Q: What is the target?

A: It is a DUF4440 domain-containing protein. The site spans a helical face, neighboring strands and adjoining loops.

Q: The target's sequence is: MKELLVTYYKGFAQKANWEQTLDEDFVFIMNDGEPLLGKQAYVKMCRNFCKSYQTMRVNQTIIEGDNAFVLGNYDWILPDGSTQSGNVAEIWKAENGLLKELKIYFHK

The starting design, an 82-residue minibinder, is: GEAEIDELLAEIQRQLDELARRGYREAFMRIVTDDDGERNLVIFIFRDDDDDDPFRFAPIPVNLDEVTPEQLRRILRIVRDQ

Predicted complex (target, then binder):
């Protein structure tokens, strides 16, 4: 689980090699909303998201088997150098060596 | 200007090198061209520590063609505070 998430986050930042960490039937859920089903749908959504400035600082990670909890905050760094910040909680599940599900709870 | 941007990038690189000397598993800066042809600064910091903080990262995709010195100064602060 740990190395899978490191590969994902490192690849996400570099815009390369993160998609291969995802199962074809990947499921994304935000704020207990309607699930976004399928790897390709999630990848497409994320590519639009990557066009924004942001940092994510991980404050705590708890890994138990194929489950992970990631607590952090993110910043949008504005052109004047100031930031807008939010908190995120991510719940990851893996299966057969691939990331299978992400639930996020995201508040500005 | 451009000279200030170059100086700030050099200082960010020096701080990342310091993190690597302090035993961070990953501390690097890279320029990546995205699918739209835009150049982005990518910073990844990963500290492979014990249970309370098993890893830490700061993926910072910054468009280099539009970056301001103020944005880079903020990024430098974030790296220094690691």
């Amino acid at each position: 689980m740990k190395e899978l998430l490191v590969t994902y986050y490192k690849g996400f930042a570099q815009k390369a090699n993160w998609e291969q960490t995802l199962d074809e039937d990947f499921v994304f859920i935000m704020n207990d909303g309607e699930p976004l089903l399928g790897k390709q749908a999630y990848v497409k959504m994320c590519r639009n998201f990557c066009k924004s400035y942001q940092t994510m600082r991980v404050n705590q990670t708890i890994i138990e088997g194929d489950n992970a909890f990631v607590l952090g905050n993110y910043d949008w760094i504005l052109p004047d150098g100031s930031t807008q910040s939010g908190n995120v909680a991510e719940i990851w599940k893996a299966e057969n060596g691939l990331l299978k599900e992400l639930k996020i709870y995201f508040h500005k | 200007g451009e000279a200030e941007i170059d100086e700030l990038l050099a200082e960010i690189q020096r701080q990342l090198d310091e993190l690597a000397r302090r035993g961070y598993r990953e501390a690097f800066m890279r320029i990546v061209t995205d699918d739209d042809g835009e150049r982005n600064l990518v910073i990844f910091i990963f500290r492979d520590d014990d249970d309370d903080d098993p890893f830490r990262f700061a993926p910072i995709p910054v468009n280099l063609d539009e970056v301001t010195p103020e944005q880079l100064r903020r990024i430098l602060r974030i790296v220094r505070d690691q």

How are edits judged?

A: Structures and outcomes alike come from a prediction model and its scoring of the interface, with nothing measured in a lab. Each round is compared with the baseline, the best design so far.

Q: Round one is F55Q. This binder loop phenylalanine rests against the target's Tyr9 and Thr61. What happens?

A: The variant ranks far lower, and the model cannot place it reliably. Glutamine probably lacks the broad nonpolar surface this patch needs.

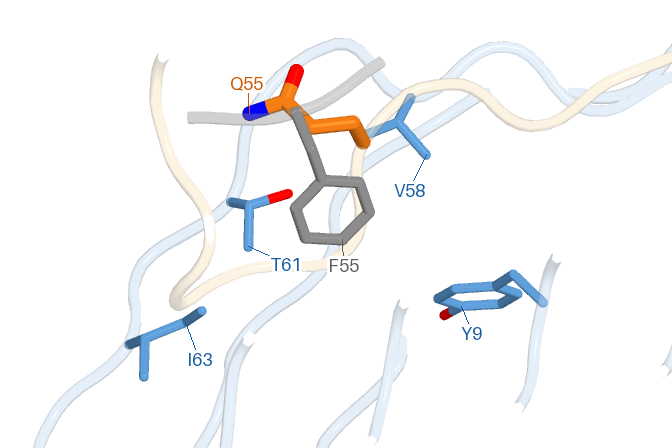
F55Q laid onto the earlier pose near target Tyr9, Val58, Thr61 and Ile63, with the old side chain gray, the new orange and target residues blue. In every panel, a dashed line is a polar contact in that particular model; only those that persist from model to model count as bonds in the text.

Q: What about V62M, in the binder's third strand, where valine touches target Tyr53?

A: It ranks about the same, so valine stays. Methionine also meets Tyr53, and its extra length seems to add little.

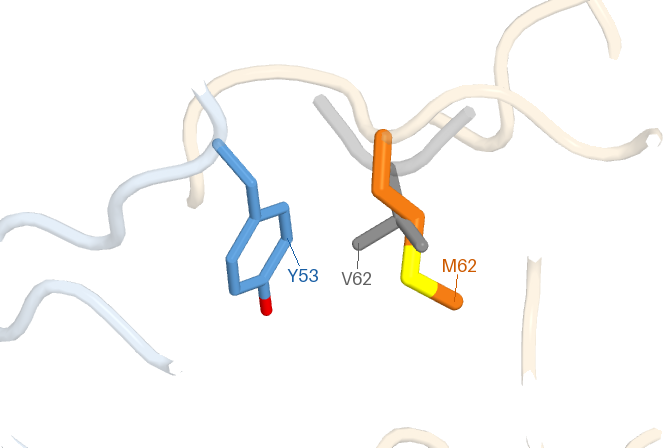
V62M beside target Tyr53.

Q: R25T replaces a first-strand arginine that forms a salt bridge with target Glu3. How does it fare?

A: It is a poorer predicted binder, with an uncertain pose. Threonine is short and uncharged, so losing the bridge is the likely cause.

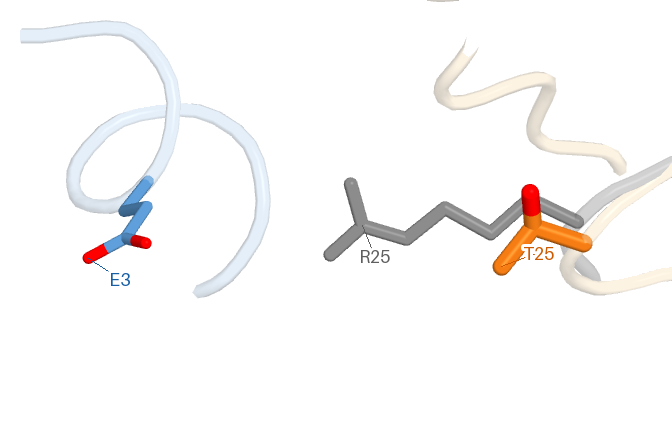
R25T beside target Glu3.

Q: And I60V? That third-strand isoleucine lies against target Thr55.

A: The score is essentially unchanged, and isoleucine stays. The smaller valine only grazes target Gln54, suggesting that the Thr55 contact is not critical.

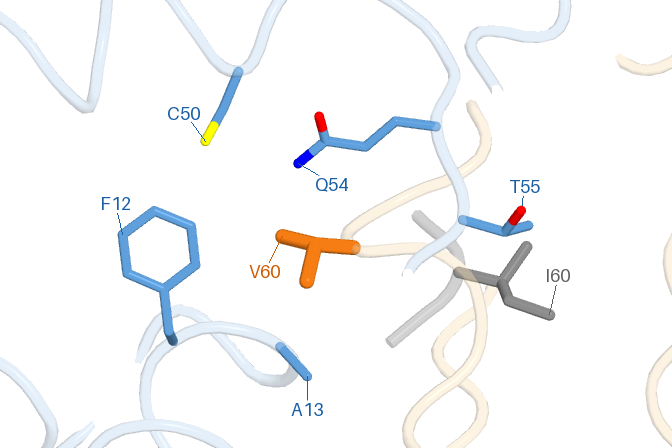
I60V with target Phe12, Ala13, Cys50, Gln54 and Thr55.

Q: Next door is P61N. The proline only brushes target Ser52, Tyr53 and Gln54. What follows?

A: The calculation favors it, and it becomes the baseline. The pose shifts, and Asn61 hydrogen-bonds to the backbone of target Ala13 while touching Ala13 and Tyr53. The gain plausibly comes from asparagine's ability to donate hydrogen bonds, which proline lacks.

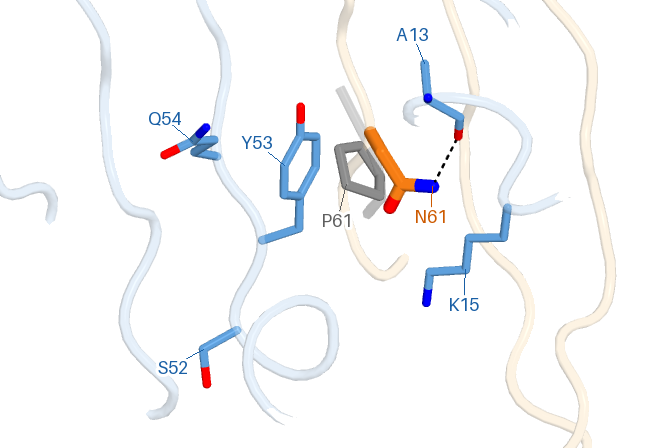
P61N with target Ala13, Lys15, Ser52, Tyr53 and Gln54.

Q: F46L changes a second-strand phenylalanine that sits on target Val6. What is the result?

A: It is superior by the score and joins Asn61 in the baseline. Leucine keeps the Val6 contact, and elsewhere binder Arg74 gains a hydrogen bond to target Thr83. A smaller nonpolar group may fit the helix more comfortably, though the contacts do not settle why.

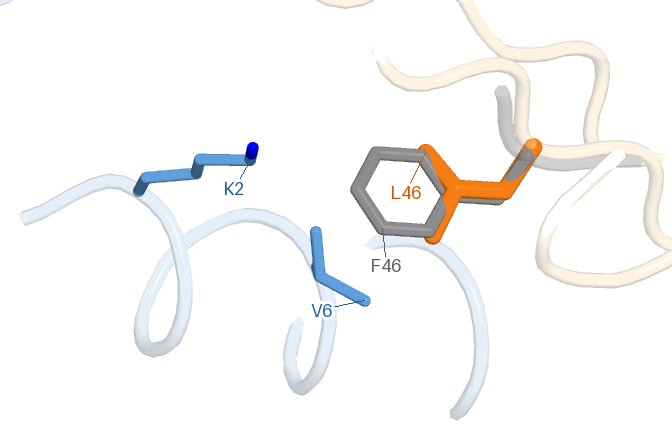
F46L with target Lys2 and Val6.

Q: What does N61P do? Binder Asn61 currently bonds to the target's Ala13 backbone and pairs, backbone to backbone, with Gln54.

A: The reversal ranks lower. The pose moves, and proline again only skims target Ser52 through Gln54. It has neither a backbone NH nor a side-chain amide, which supports the hydrogen-bond explanation.

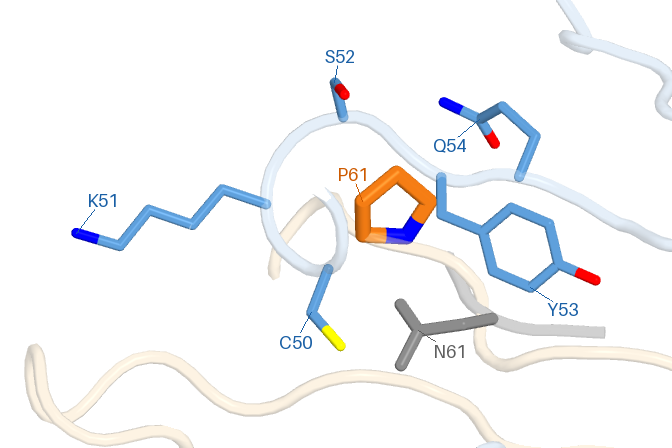
N61P, with the old binder laid onto the new pose, near target Cys50 through Gln54.

Q: R74K is in the binder's second helix, where arginine touches and hydrogen-bonds to target Thr83. Does it matter?

A: The two rank about level, so arginine stays. Lysine forms a salt bridge with target Asp75, perhaps trading one polar contact for a comparable one.

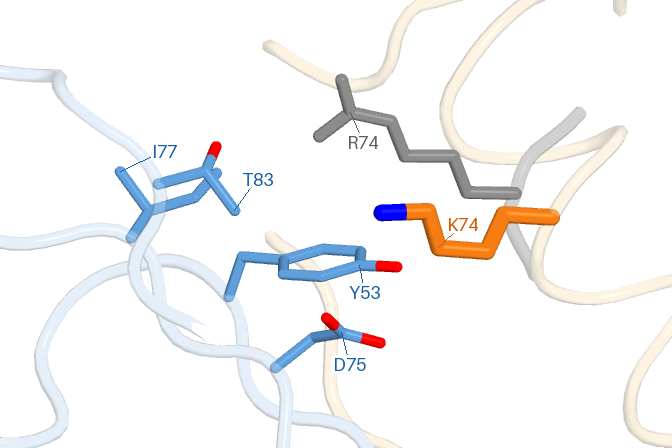
R74K with target Tyr53, Asp75, Ile77 and Thr83.

Q: How about N61I, replacing the asparagine that bonds to target Ala13 and Gln54?

A: It is disfavored by the calculation. Isoleucine still touches Ala13 and keeps the backbone bond with Gln54, but the side-chain hydrogen bond disappears, as do links from binder Asp34 and Asn40 to target Lys15. Backbone pairing alone therefore seems not to account for asparagine's advantage.

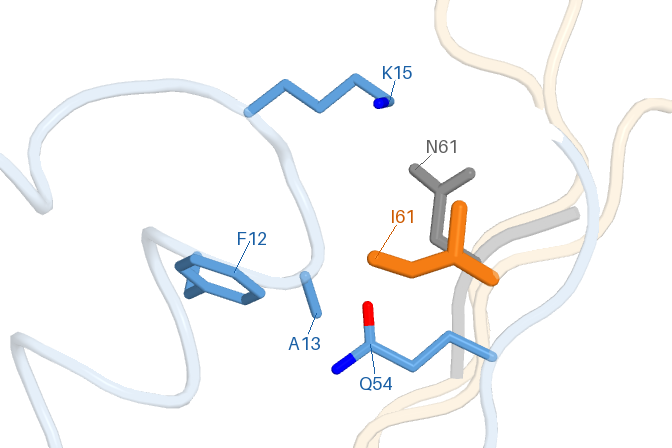
N61I with target Phe12, Ala13, Lys15 and Gln54.

Q: R56A shortens a binder loop arginine that lies on target Asn59 and bonds to its backbone. What changes?

A: The ranking hardly moves, and the edit is not kept. Alanine has only glancing contact with target Val58, so the arginine's interactions appear dispensable.

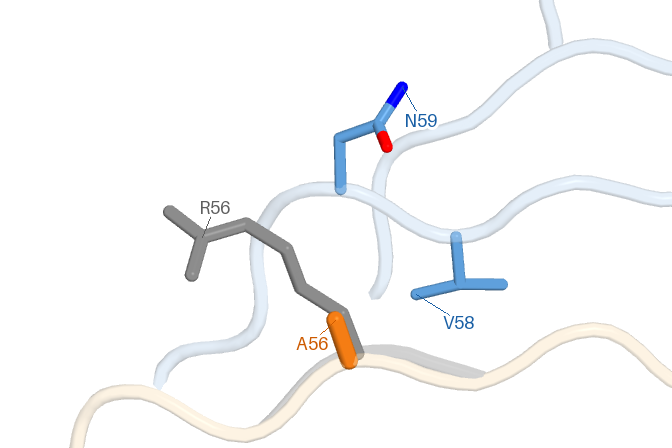
R56A with target Val58 and Asn59.

Q: And F57Y? This third-strand phenylalanine contacts target Tyr9 and Val58, and pairs with the Val58 backbone.

A: It is a much poorer predicted binder. Tyrosine merely grazes target Met56, Arg57 and Val58, without the earlier packing or pairing. Its hydroxyl probably finds neither room nor a partner in a snug nonpolar site.

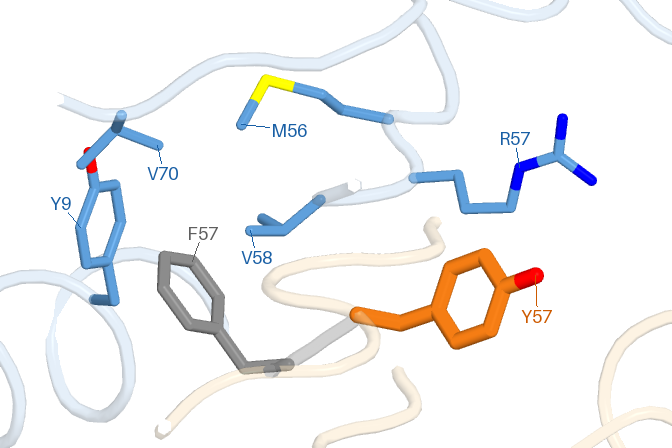
F57Y with target Tyr9, Met56, Arg57, Val58 and Val70.

Q: I43W alters a second-strand isoleucine that scarcely reaches target Ala13. How does that rank?

A: Far lower. Tryptophan makes no consistent target contact, while binder Pro59 loses target Tyr9 and binder Val62 loses target Tyr53. The effect looks indirect, perhaps because the bulky ring disturbs the binder's own packing.

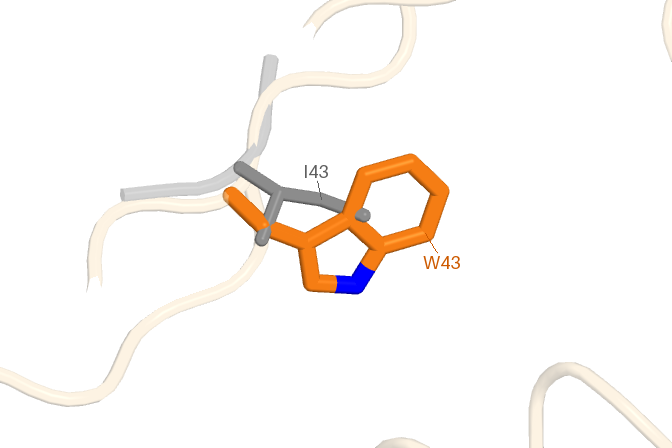
I43W, with no target residue close enough to draw.

Q: Beside it, binder Val42 nestles against target Ala13 and Gln14. What comes of V42E?

A: By the model, it is much less likely to bind. The pose shifts, Glu42 lies against target Lys15, and although new salt bridges form elsewhere, binder Arg25 loses its bridge to target Glu3. Burying a charge where valine sits is probably too costly.

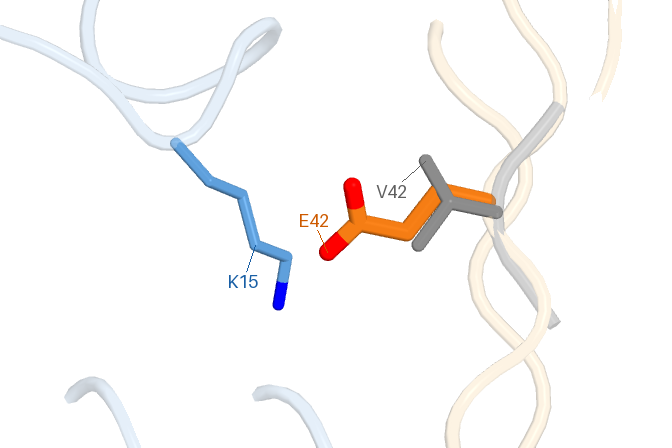
V42E near target Lys15, with the old binder laid onto the new pose.

Q: R56P returns to the loop arginine that contacts target Asn59. What is the outcome?

A: It is a better predicted binder and becomes the baseline. Proline itself only brushes target Val58, but binder Pro54 now meets target Gln60, and binder Asn63 pairs with the backbone of target Ser52. Since alanine makes little difference here, the benefit probably comes from proline restraining the loop rather than from removing arginine.

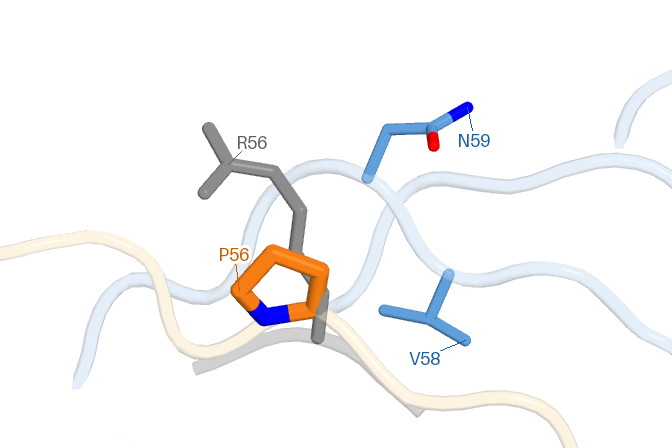
R56P with target Val58 and Asn59.

Q: In this baseline, binder Arg74 forms a salt bridge with target Asp75 and sits near the like-charged target Arg57. What about R74F?

A: It is inferior by the score. Phenylalanine lies against target Asp75 and Ile77, but the bridge is gone and binder Asn63 loses its pairing with target Ser52. Given that lysine is tolerated, a positive side chain seems to suit this position.

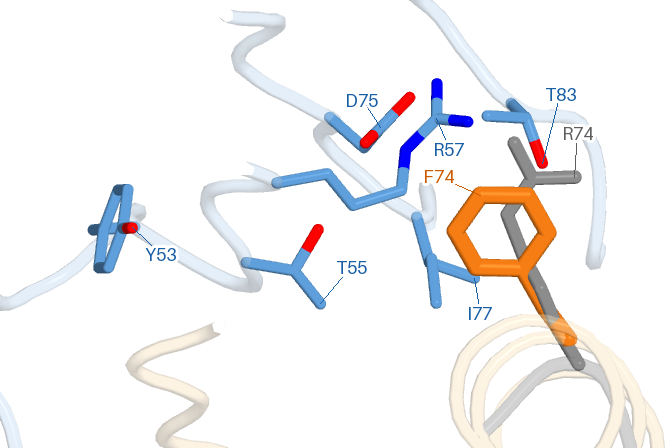
R74F with target Tyr53, Thr55, Arg57, Asp75, Ile77 and Thr83.

Q: A58I enlarges a third-strand alanine in faint contact with target Met56 and Arg57. How does it do?

A: It ranks lower. Isoleucine gains packing against Arg57, but binder Asn63 parts from target Ser52, and binder Gln71 from target Tyr53. The added bulk may nudge the strand and helix out of position.

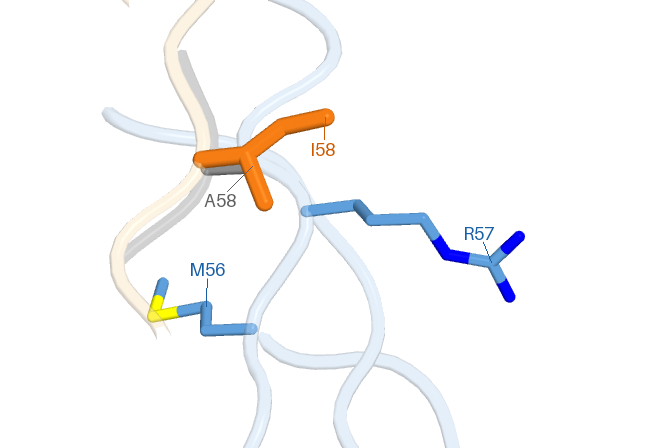
A58I with target Met56 and Arg57.

Q: And F55Y? The loop phenylalanine now rests on target Lys2, Thr61 and Ile63.

A: The calculation disfavors it. Tyrosine touches the same residues, so the contacts do not explain the drop. Together with the glutamine result, it suggests that polar groups are unwelcome here.

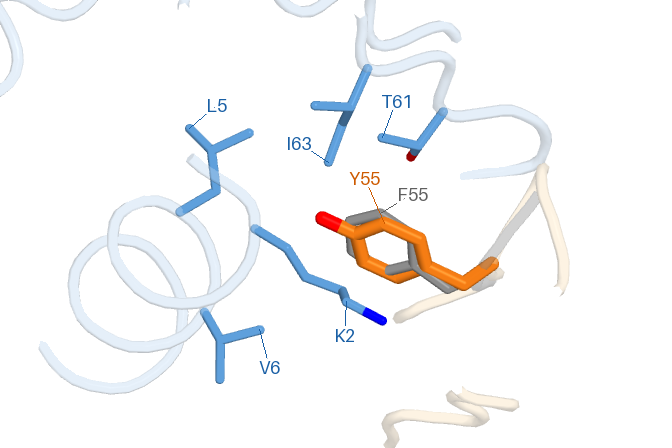
F55Y with target Lys2, Leu5, Val6, Thr61 and Ile63.

Q: Which design is best overall?

A: The one carrying F46L+R56P+P61N, which ranks far higher than the start and has a confidently predicted interface. Its sequence is: GEAEIDELLAEIQRQLDELARRGYREAFMRIVTDDDGERNLVIFILRDDDDDDPFPFAPINVNLDEVTPEQLRRILRIVRDQ

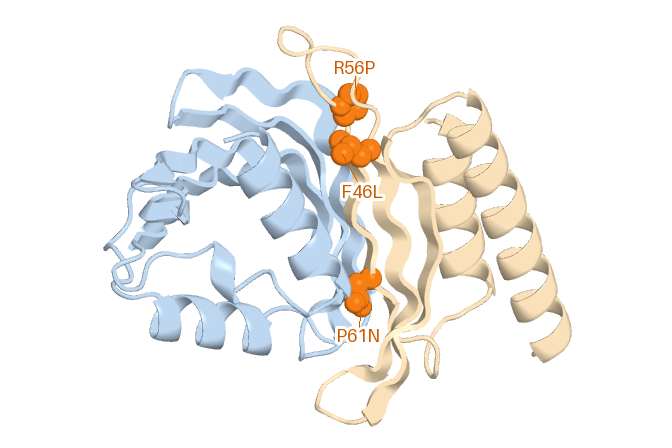
The final complex, with the target pale blue, the binder pale orange and the side chains of F46L+R56P+P61N as orange spheres.

Q: What does this target want from a binder?

A: The predictions favor a binder strand that pairs with the target's backbone, with Phe57, Pro59, Asn61 and Asn63 meeting target Val58, Met56, Gln54 and Ser52, respectively. Along that stretch of the binder, they prefer phenylalanine at 55 and 57, a rigid proline at 56, a small residue at 58, and asparagine at 61 to reach the target's Ala13 backbone.

Against the target's helix, they favor nonpolar binder residues, namely Val42, Phe44 and Leu46, with leucine preferred to a ring at 46. Around these contacts, positive side chains suit binder position 25, facing target Glu3, and position 74, near target Asp75. Binder positions 60 and 62 tolerate the nonpolar swaps tried.

The changes to avoid in the binder are polar groups at 55 or 57, a negative charge at 42, extra bulk at 43 or 58, and loss of the positive charge at 25 or 74.